# Shaping a nanobody interface against TrbI

The target is TrbI, a type-F conjugative transfer system protein from Woeseiaceae. The sequence used here may represent a single domain of the protein.

Target sequence: MSGAVAALAVLAGQSLLAPPPLRVATVDINSLVLGEIERLQQRGMDPARAEAYAQLWGPLLDKSVRGIADDYGVVLLASPAVAAGAPDLTNVLKERLDRDLDAFP

The binder is a nanobody (VHH) of 116 residues.

Starting sequence: EVQLVESGGGLVQAGGSLRLSCAASGSTSRILIMGWYRQAPGKQRVVVASIDVLGDTKYSNSVKGRFTISRDNAKNTVYLQMNSLKPEDTAVYYCWLLKRGLDEYWGQGTQVTVSS

Backbone model:
Amino acid sequence: MSGAVAALAVLAGQSLLAPPPLRVATVDINSLVLGEIERLQQRGMDPARAEAYAQLWGPLLDKSVRGIADDYGVVLLASPAVAAGAPDLTNVLKERLDRDLDAFP
Amino acid sequence: EVQLVESGGGLVQAGGSLRLSCAASGSTSRILIMGWYRQAPGKQRVVVASIDVLGDTKYSNSVKGRFTISRDNAKNTVYLQMNSLKPEDTAVYYCWLLKRGLDEYWGQGTQVTVSS
Repeated sequence: MSGAVAALAVLAGQSLLAPPPLRVATVDINSLVLGEIERLQQRGMDPARAEAYAQLWGPLLDKSVRGIADDYGVVLLASPAVAAGAPDLTNVLKERLDRDLDAFP
Repeated sequence: EVQLVESGGGLVQAGGSLRLSCAASGSTSRILIMGWYRQAPGKQRVVVASIDVLGDTKYSNSVKGRFTISRDNAKNTVYLQMNSLKPEDTAVYYCWLLKRGLDEYWGQGTQVTVSS
């Protein structure tokens, strides 16, 4: 009987438990950070106000990066790390961060 | 535009407590941070405490453990509970608010005087 059936069940189970292939995408985080630093400099905020904003903005950026990685099933790489062949999700990141900032009551 | 109105200031003996309130009205959507600053006579306005839209707080070292900032999102109001007050806490306390787009607003200030 059934050595072949048992082997197929084991192979199917192993395939269902295998990690999915890594998919990668890129984001240009440096451009977002530098742009925000420039806006703070243009406002001339004192260090305490600038720090309070950075303490909000930084974690929200990190949350947005993690959310994109989770939602798209990808590992996100900084743009300088990728020569070619990966989708660029920088606009998605910018839109998500802006949406999260705009959505707070 | 946003209008900020502080209340709750006054005269109190050292060791006492006060609770400041700052109510925001007008165009109150997209508020990212609210906070309290103070200006003692002859000194610059300096941070006391802030609370952001995620509920994270920040305090100056001089008030940690004595002051507590909190907010009521339904009323667009921020509070500063000030305990164990000292004469050096004497200042005009100003409410500060930051909106999306980095627009800032300040209140007119409320006087807090702590007598020894």

Residues are numbered sequentially along each chain, not by an antibody scheme. The site on the target is largely helical. One stretch includes the charged R39, R43, R49 and E51 among L40, M45, A52, Y53, Q55 and L56, while the C-terminal region adds D98, L101, D102, F104 and P105. The nanobody meets this surface with its three complementarity-determining regions (CDRs) and part of its framework.

Every structure and every effect on binding described here comes from computation, not experiment. Each variant is compared with the parent sequence, meaning the best design up to that point.

## 1. Variant L98→G

Binder L98, in CDR3, rests against target Y53. The predicted outcome of L98→G for engagement of the target is a large loss. No reliable bound arrangement emerges, so there are no new contacts to inspect. Glycine probably leaves a gap beside the aromatic ring and loosens the loop. The parent sequence keeps L98.

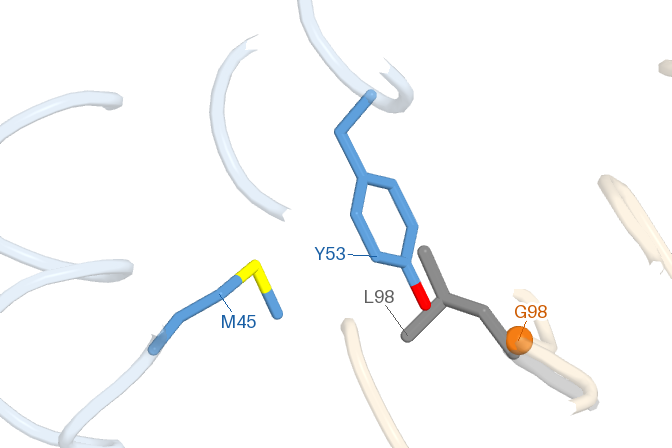
L98→G beside target M45 and Y53, with the old side chain in gray, the new residue in orange and target residues in blue. In every panel, a dashed line is a polar contact in that particular model; the description keeps to bonds found in a majority of the models.

## 2. Variant I33→P

In CDR1, binder I33 touches target A52 and Y53. Swapped into the parent sequence, I33→P is predicted to impair binding severely, and it is discarded. The variant cannot be placed on the target with confidence. Proline restricts the backbone and lacks an amide hydrogen, so it may distort this segment as well as remove the isoleucine's packing.

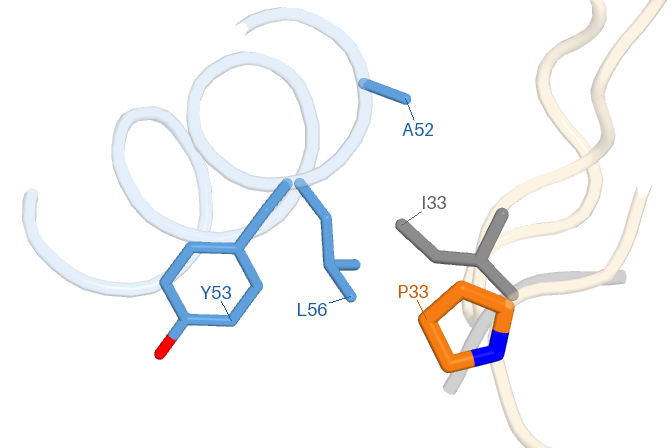
I33→P, with the variant laid onto the parent's pose, near target A52, Y53 and L56.

## 3. Variant L102→D

Binder L102, in CDR3, nestles among target R39, L40, R43, M45 and Y53, and its backbone hydrogen-bonds to R43. The modeled binding of the L102→D variant is far weaker than that of the parent sequence, which is retained. Its position on the target is uncertain. Although the nearby arginines might seem to invite an acid, the pocket appears to need nonpolar surface, and burying a carboxylate is costly.

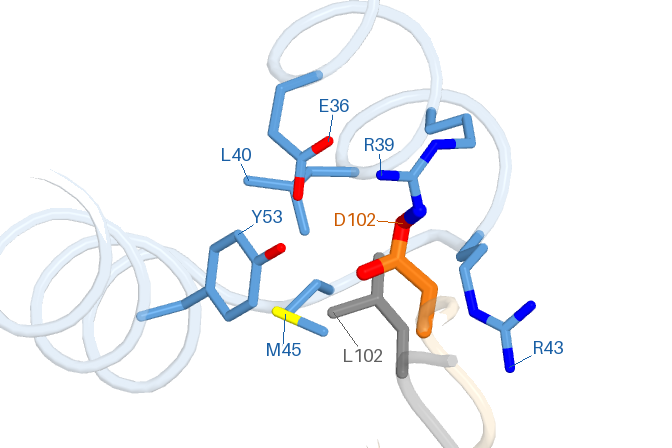
L102→D among target E36, R39, L40, R43, M45 and Y53.

## 4. Variant L98→I

This mutation exchanges the CDR3 leucine that touches target Y53 for its isomer. With L98→I, the nanobody likely ranks alongside the parent sequence as a binder. The isoleucine contacts target M45 instead of Y53, and binder K58 gains a contact with target Q55. One nonpolar contact seems to compensate for another, which glycine could not offer. The mutation is not carried forward.

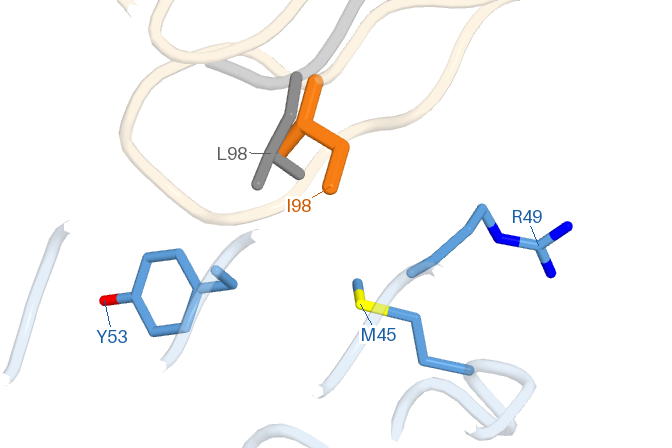
L98→I near target M45, R49 and Y53.

## 5. Variant L102→A

Alanine trims binder L102, which lies against target R39, L40, R43, M45 and Y53, to a methyl group. When L102→A is modeled, the complex is strongly destabilized. No dependable structure results, but a methyl group is presumably too small for the pocket. The loss with aspartate therefore need not reflect charge alone. Leucine stays.

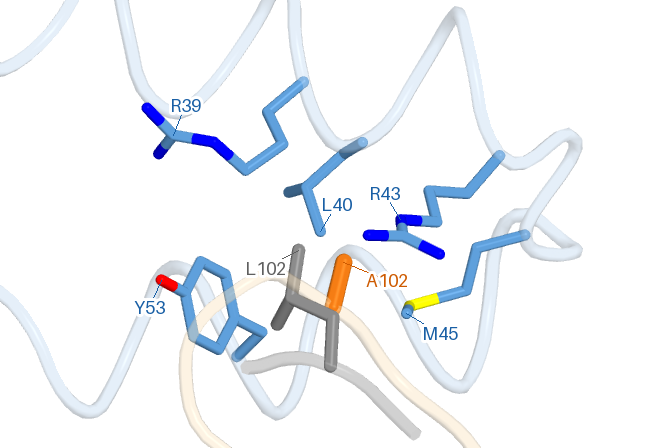
L102→A among target R39, L40, R43, M45 and Y53.

## 6. Variant V53→L

Binder V53, in CDR2, sits against target L56 and F104. As far as predicted binding goes, V53→L is detrimental, and valine is kept. Leucine touches the same target residues, so the contacts do not explain the loss. Its longer, differently branched side chain may fit the space less comfortably.

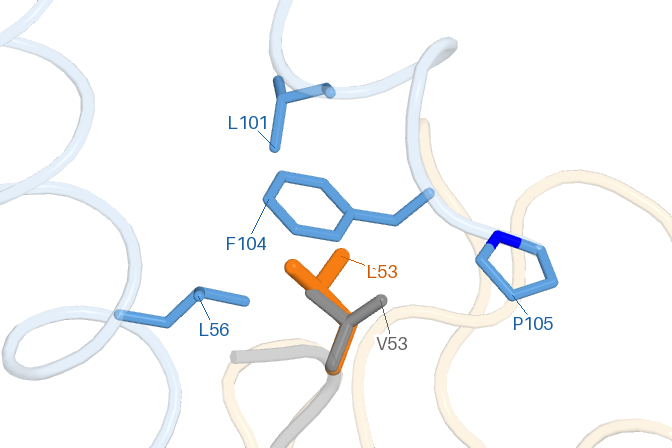
V53→L beside target L56, L101, F104 and P105.

## 7. Variant L102→V

Valine is one carbon smaller than binder L102, which reaches target Y53 as well as R39, L40, R43 and M45. The computed outcome of L102→V for engagement of the target is a loss, though a milder one than with alanine. Valine preserves the backbone hydrogen bond and most of the packing but no longer reaches target Y53. Incomplete filling of the pocket is the likely cause, and the parent sequence stands.

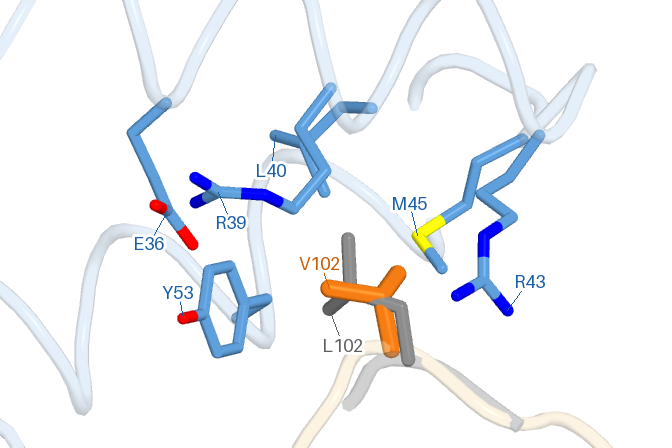
L102→V among target E36, R39, L40, R43, M45 and Y53.

## 8. Variant W96→L

At the base of CDR3, binder W96 lies against target R49. Introduced into the parent sequence, W96→L is expected to impair binding greatly, and it is dropped. The modeling settles on no trustworthy complex. An indole ring offers arginine a broad face for packing and cation–π attraction, which leucine probably cannot replace.

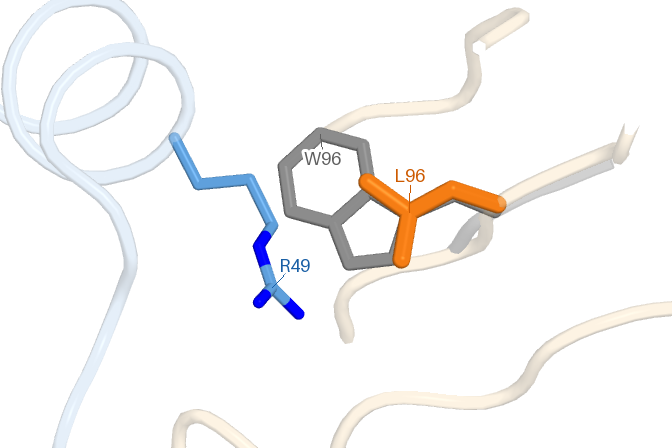
W96→L next to target R49.

## 9. Variant L102→G

Glycine removes the side chain that binder L102 places among target R39, L40, R43, M45 and Y53. Predicted binding of the L102→G variant is much weaker than that of the parent sequence, so leucine remains. The bound geometry is unresolved. As with alanine, an empty pocket is a plausible cause, perhaps compounded by a more flexible CDR3.

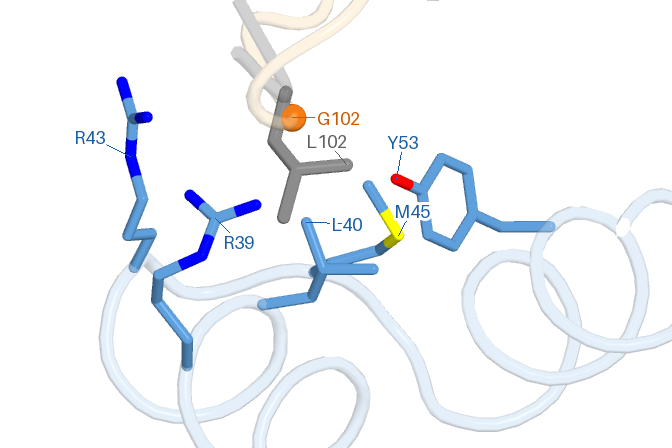
L102→G among target R39, L40, R43, M45 and Y53.

## 10. Variant L102→P

Proline puts a ring where binder L102 meets the same target pocket and hydrogen-bonds through its backbone to target R43. With L102→P, the nanobody likely ranks level with the parent sequence as a binder. Proline retains the hydrogen bond and all of leucine's packing partners, including target Y53, which valine misses. Its nonpolar ring apparently suits both the pocket and the bend of the loop.

Contacts also shift elsewhere. Binder R30, I33 and L54 gain packing with target D98, L56 and P59, respectively, while binder L32, I33 and V47 lose it with target L56, Y53 and A48. With no net advantage, the mutation is not adopted.

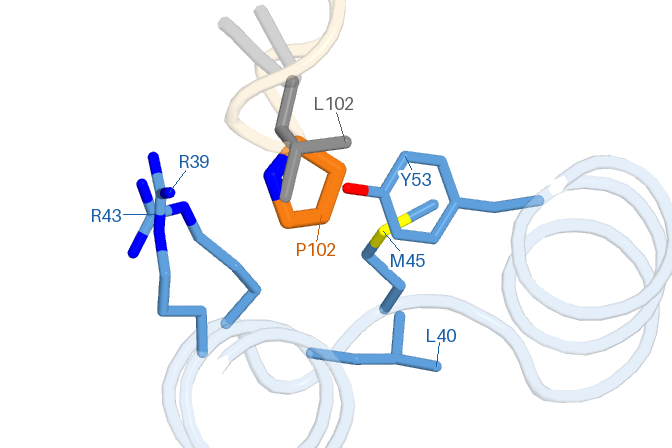
L102→P among target R39, L40, R43, M45 and Y53.

## 11. Variant L98→K

Lysine brings a positive charge to the spot where binder L98 touches target Y53. When L98→K is modeled, the complex is severely destabilized, and no convincing binding mode is found. The charge is probably poorly accommodated beside target M45 and Y53. Together with the glycine and isoleucine results, this suggests a need for nonpolar bulk. L98 is kept.

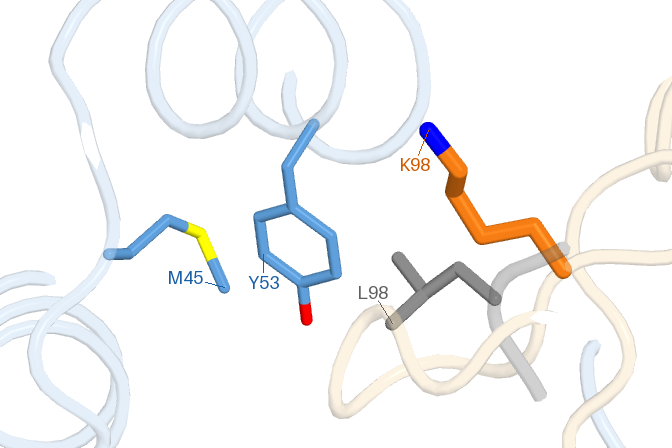
L98→K beside target M45 and Y53.

## 12. Variant D52→N

Binder D52, in CDR2, contacts target L56. As far as predicted binding goes, D52→N is beneficial, and this variant becomes the parent sequence. Asparagine also touches target L56, so the contacts alone do not account for the gain. A neutral amide of similar shape may cost less than a carboxylate to shield from water against a leucine.

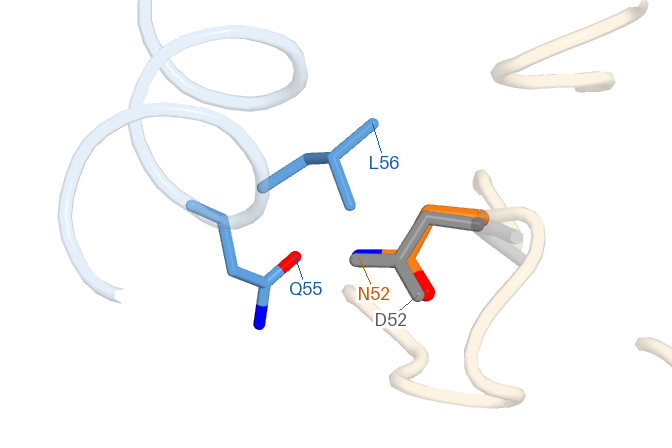
D52→N near target Q55 and L56.

## 13. Variant K58→L

Binder K58, also in CDR2, lies against target E51 and forms a salt bridge with it. The predicted outcome of K58→L for engagement of the target is an improvement. Leucine gives up the salt bridge but still touches target E51 and adds A52 and Q55. Broader packing along the helix plausibly outweighs an ion pair that must compete with water. L58 joins N52 in the parent sequence.

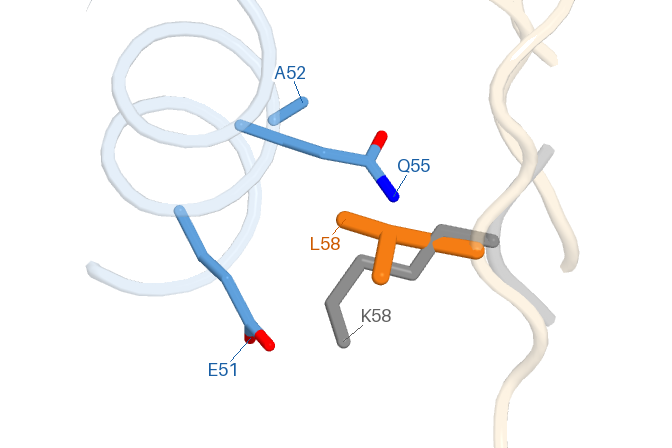
K58→L beside target E51, A52 and Q55.

## 14. Variant L54→Y

In the current parent sequence, binder L54 of CDR2 touches target L56 and F104. Swapped into this background, L54→Y impairs modeled binding and is not retained. Tyrosine keeps those partners and reaches target L60, but binder V53 loses its contact with target L56. The larger ring may gain its extra reach at the expense of its neighbor's fit.

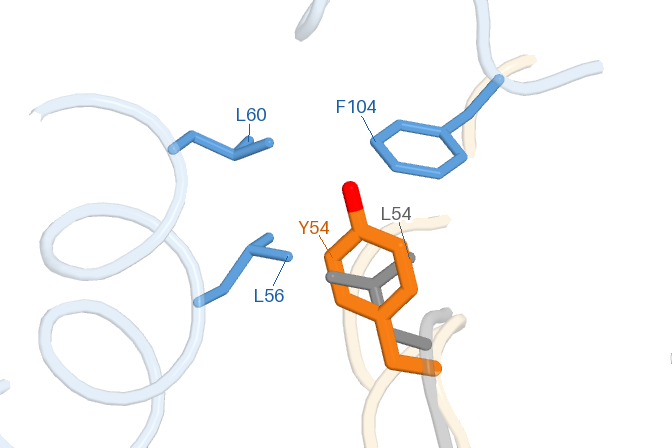
L54→Y near target L56, L60 and F104.

## 15. Variant S29→Q

Binder S29, in CDR1, only grazes target P105. The expected binding of the S29→Q variant is on par with that of the parent sequence. Glutamine makes similarly marginal contact, and binder W96 loses a contact with target A52 at no evident cost. Position 29 seems too peripheral for this exchange to matter, and serine stays.

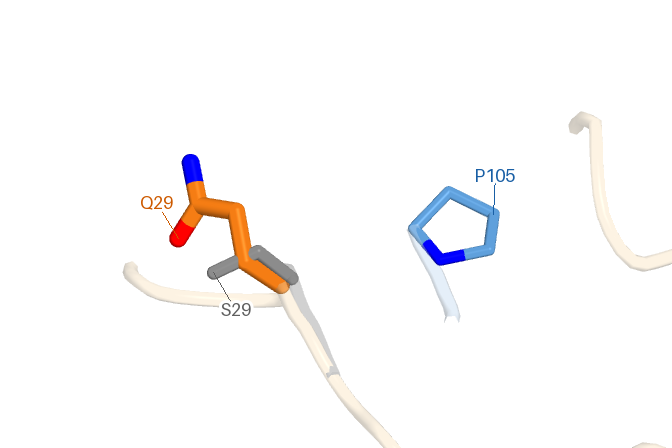
S29→Q next to target P105.

## 16. Variant L54→E

Glutamate places an acid where binder L54 meets target L56 and F104. With L54→E, the nanobody likely ranks alongside the parent sequence, which remains unchanged. Glutamate keeps the contact with target F104 but not with L56. Its methylene groups may supply enough packing while the carboxylate faces water. Given the tyrosine result, bulk appears to matter more here than charge.

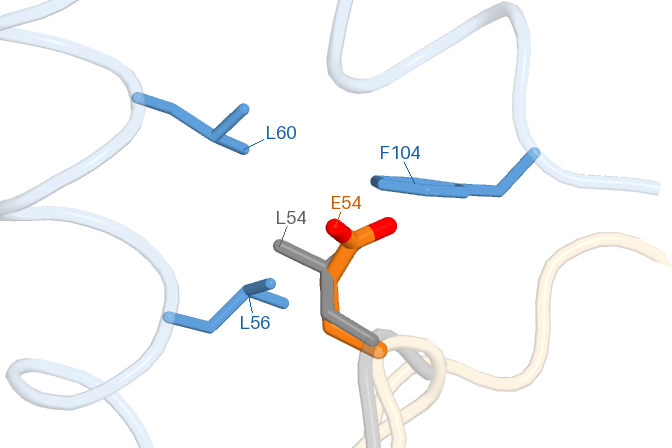
L54→E near target L56, L60 and F104.

## What the target favors in a binder

The best design overall is D52→N + K58→L. It is predicted to bind far better than the starting nanobody, and its interface is modeled with confidence.

Final sequence: EVQLVESGGGLVQAGGSLRLSCAASGSTSRILIMGWYRQAPGKQRVVVASINVLGDTLYSNSVKGRFTISRDNAKNTVYLQMNSLKPEDTAVYYCWLLKRGLDEYWGQGTQVTVSS

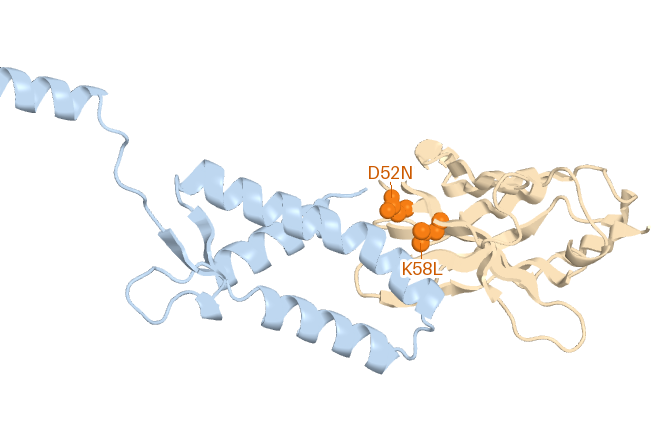
The whole final complex, with the target in pale blue, the binder in pale orange and the side chains from D52→N + K58→L as orange spheres.

The predictions favor a well-packed core built on binder positions 33, 96, 98 and 102. Position 102 does best with a nonpolar residue that spans the pocket from target R39 to Y53: leucine or proline serves, valine falls short, and alanine, glycine and aspartate fare far worse. Position 98 accepts leucine or isoleucine but not glycine or lysine. Tryptophan at 96 and isoleucine at 33 are strongly preferred to leucine and proline, respectively, the only alternatives examined.

Around this core, the model pairs binder R100 with target D98 and D102, binder D103 with target R43, and binder E104 with target R49. No variant tests what these salt bridges contribute.

In CDR2, the predictions favor uncharged side chains at two positions facing the target helix: asparagine at binder position 52, against target L56, and leucine at 58, along target E51, A52 and Q55. They tolerate glutamate at binder position 54, as they do glutamine at the peripheral position 29 in CDR1. They disfavor added bulk beside target L56 and F104, whether from leucine at binder position 53 or tyrosine at 54.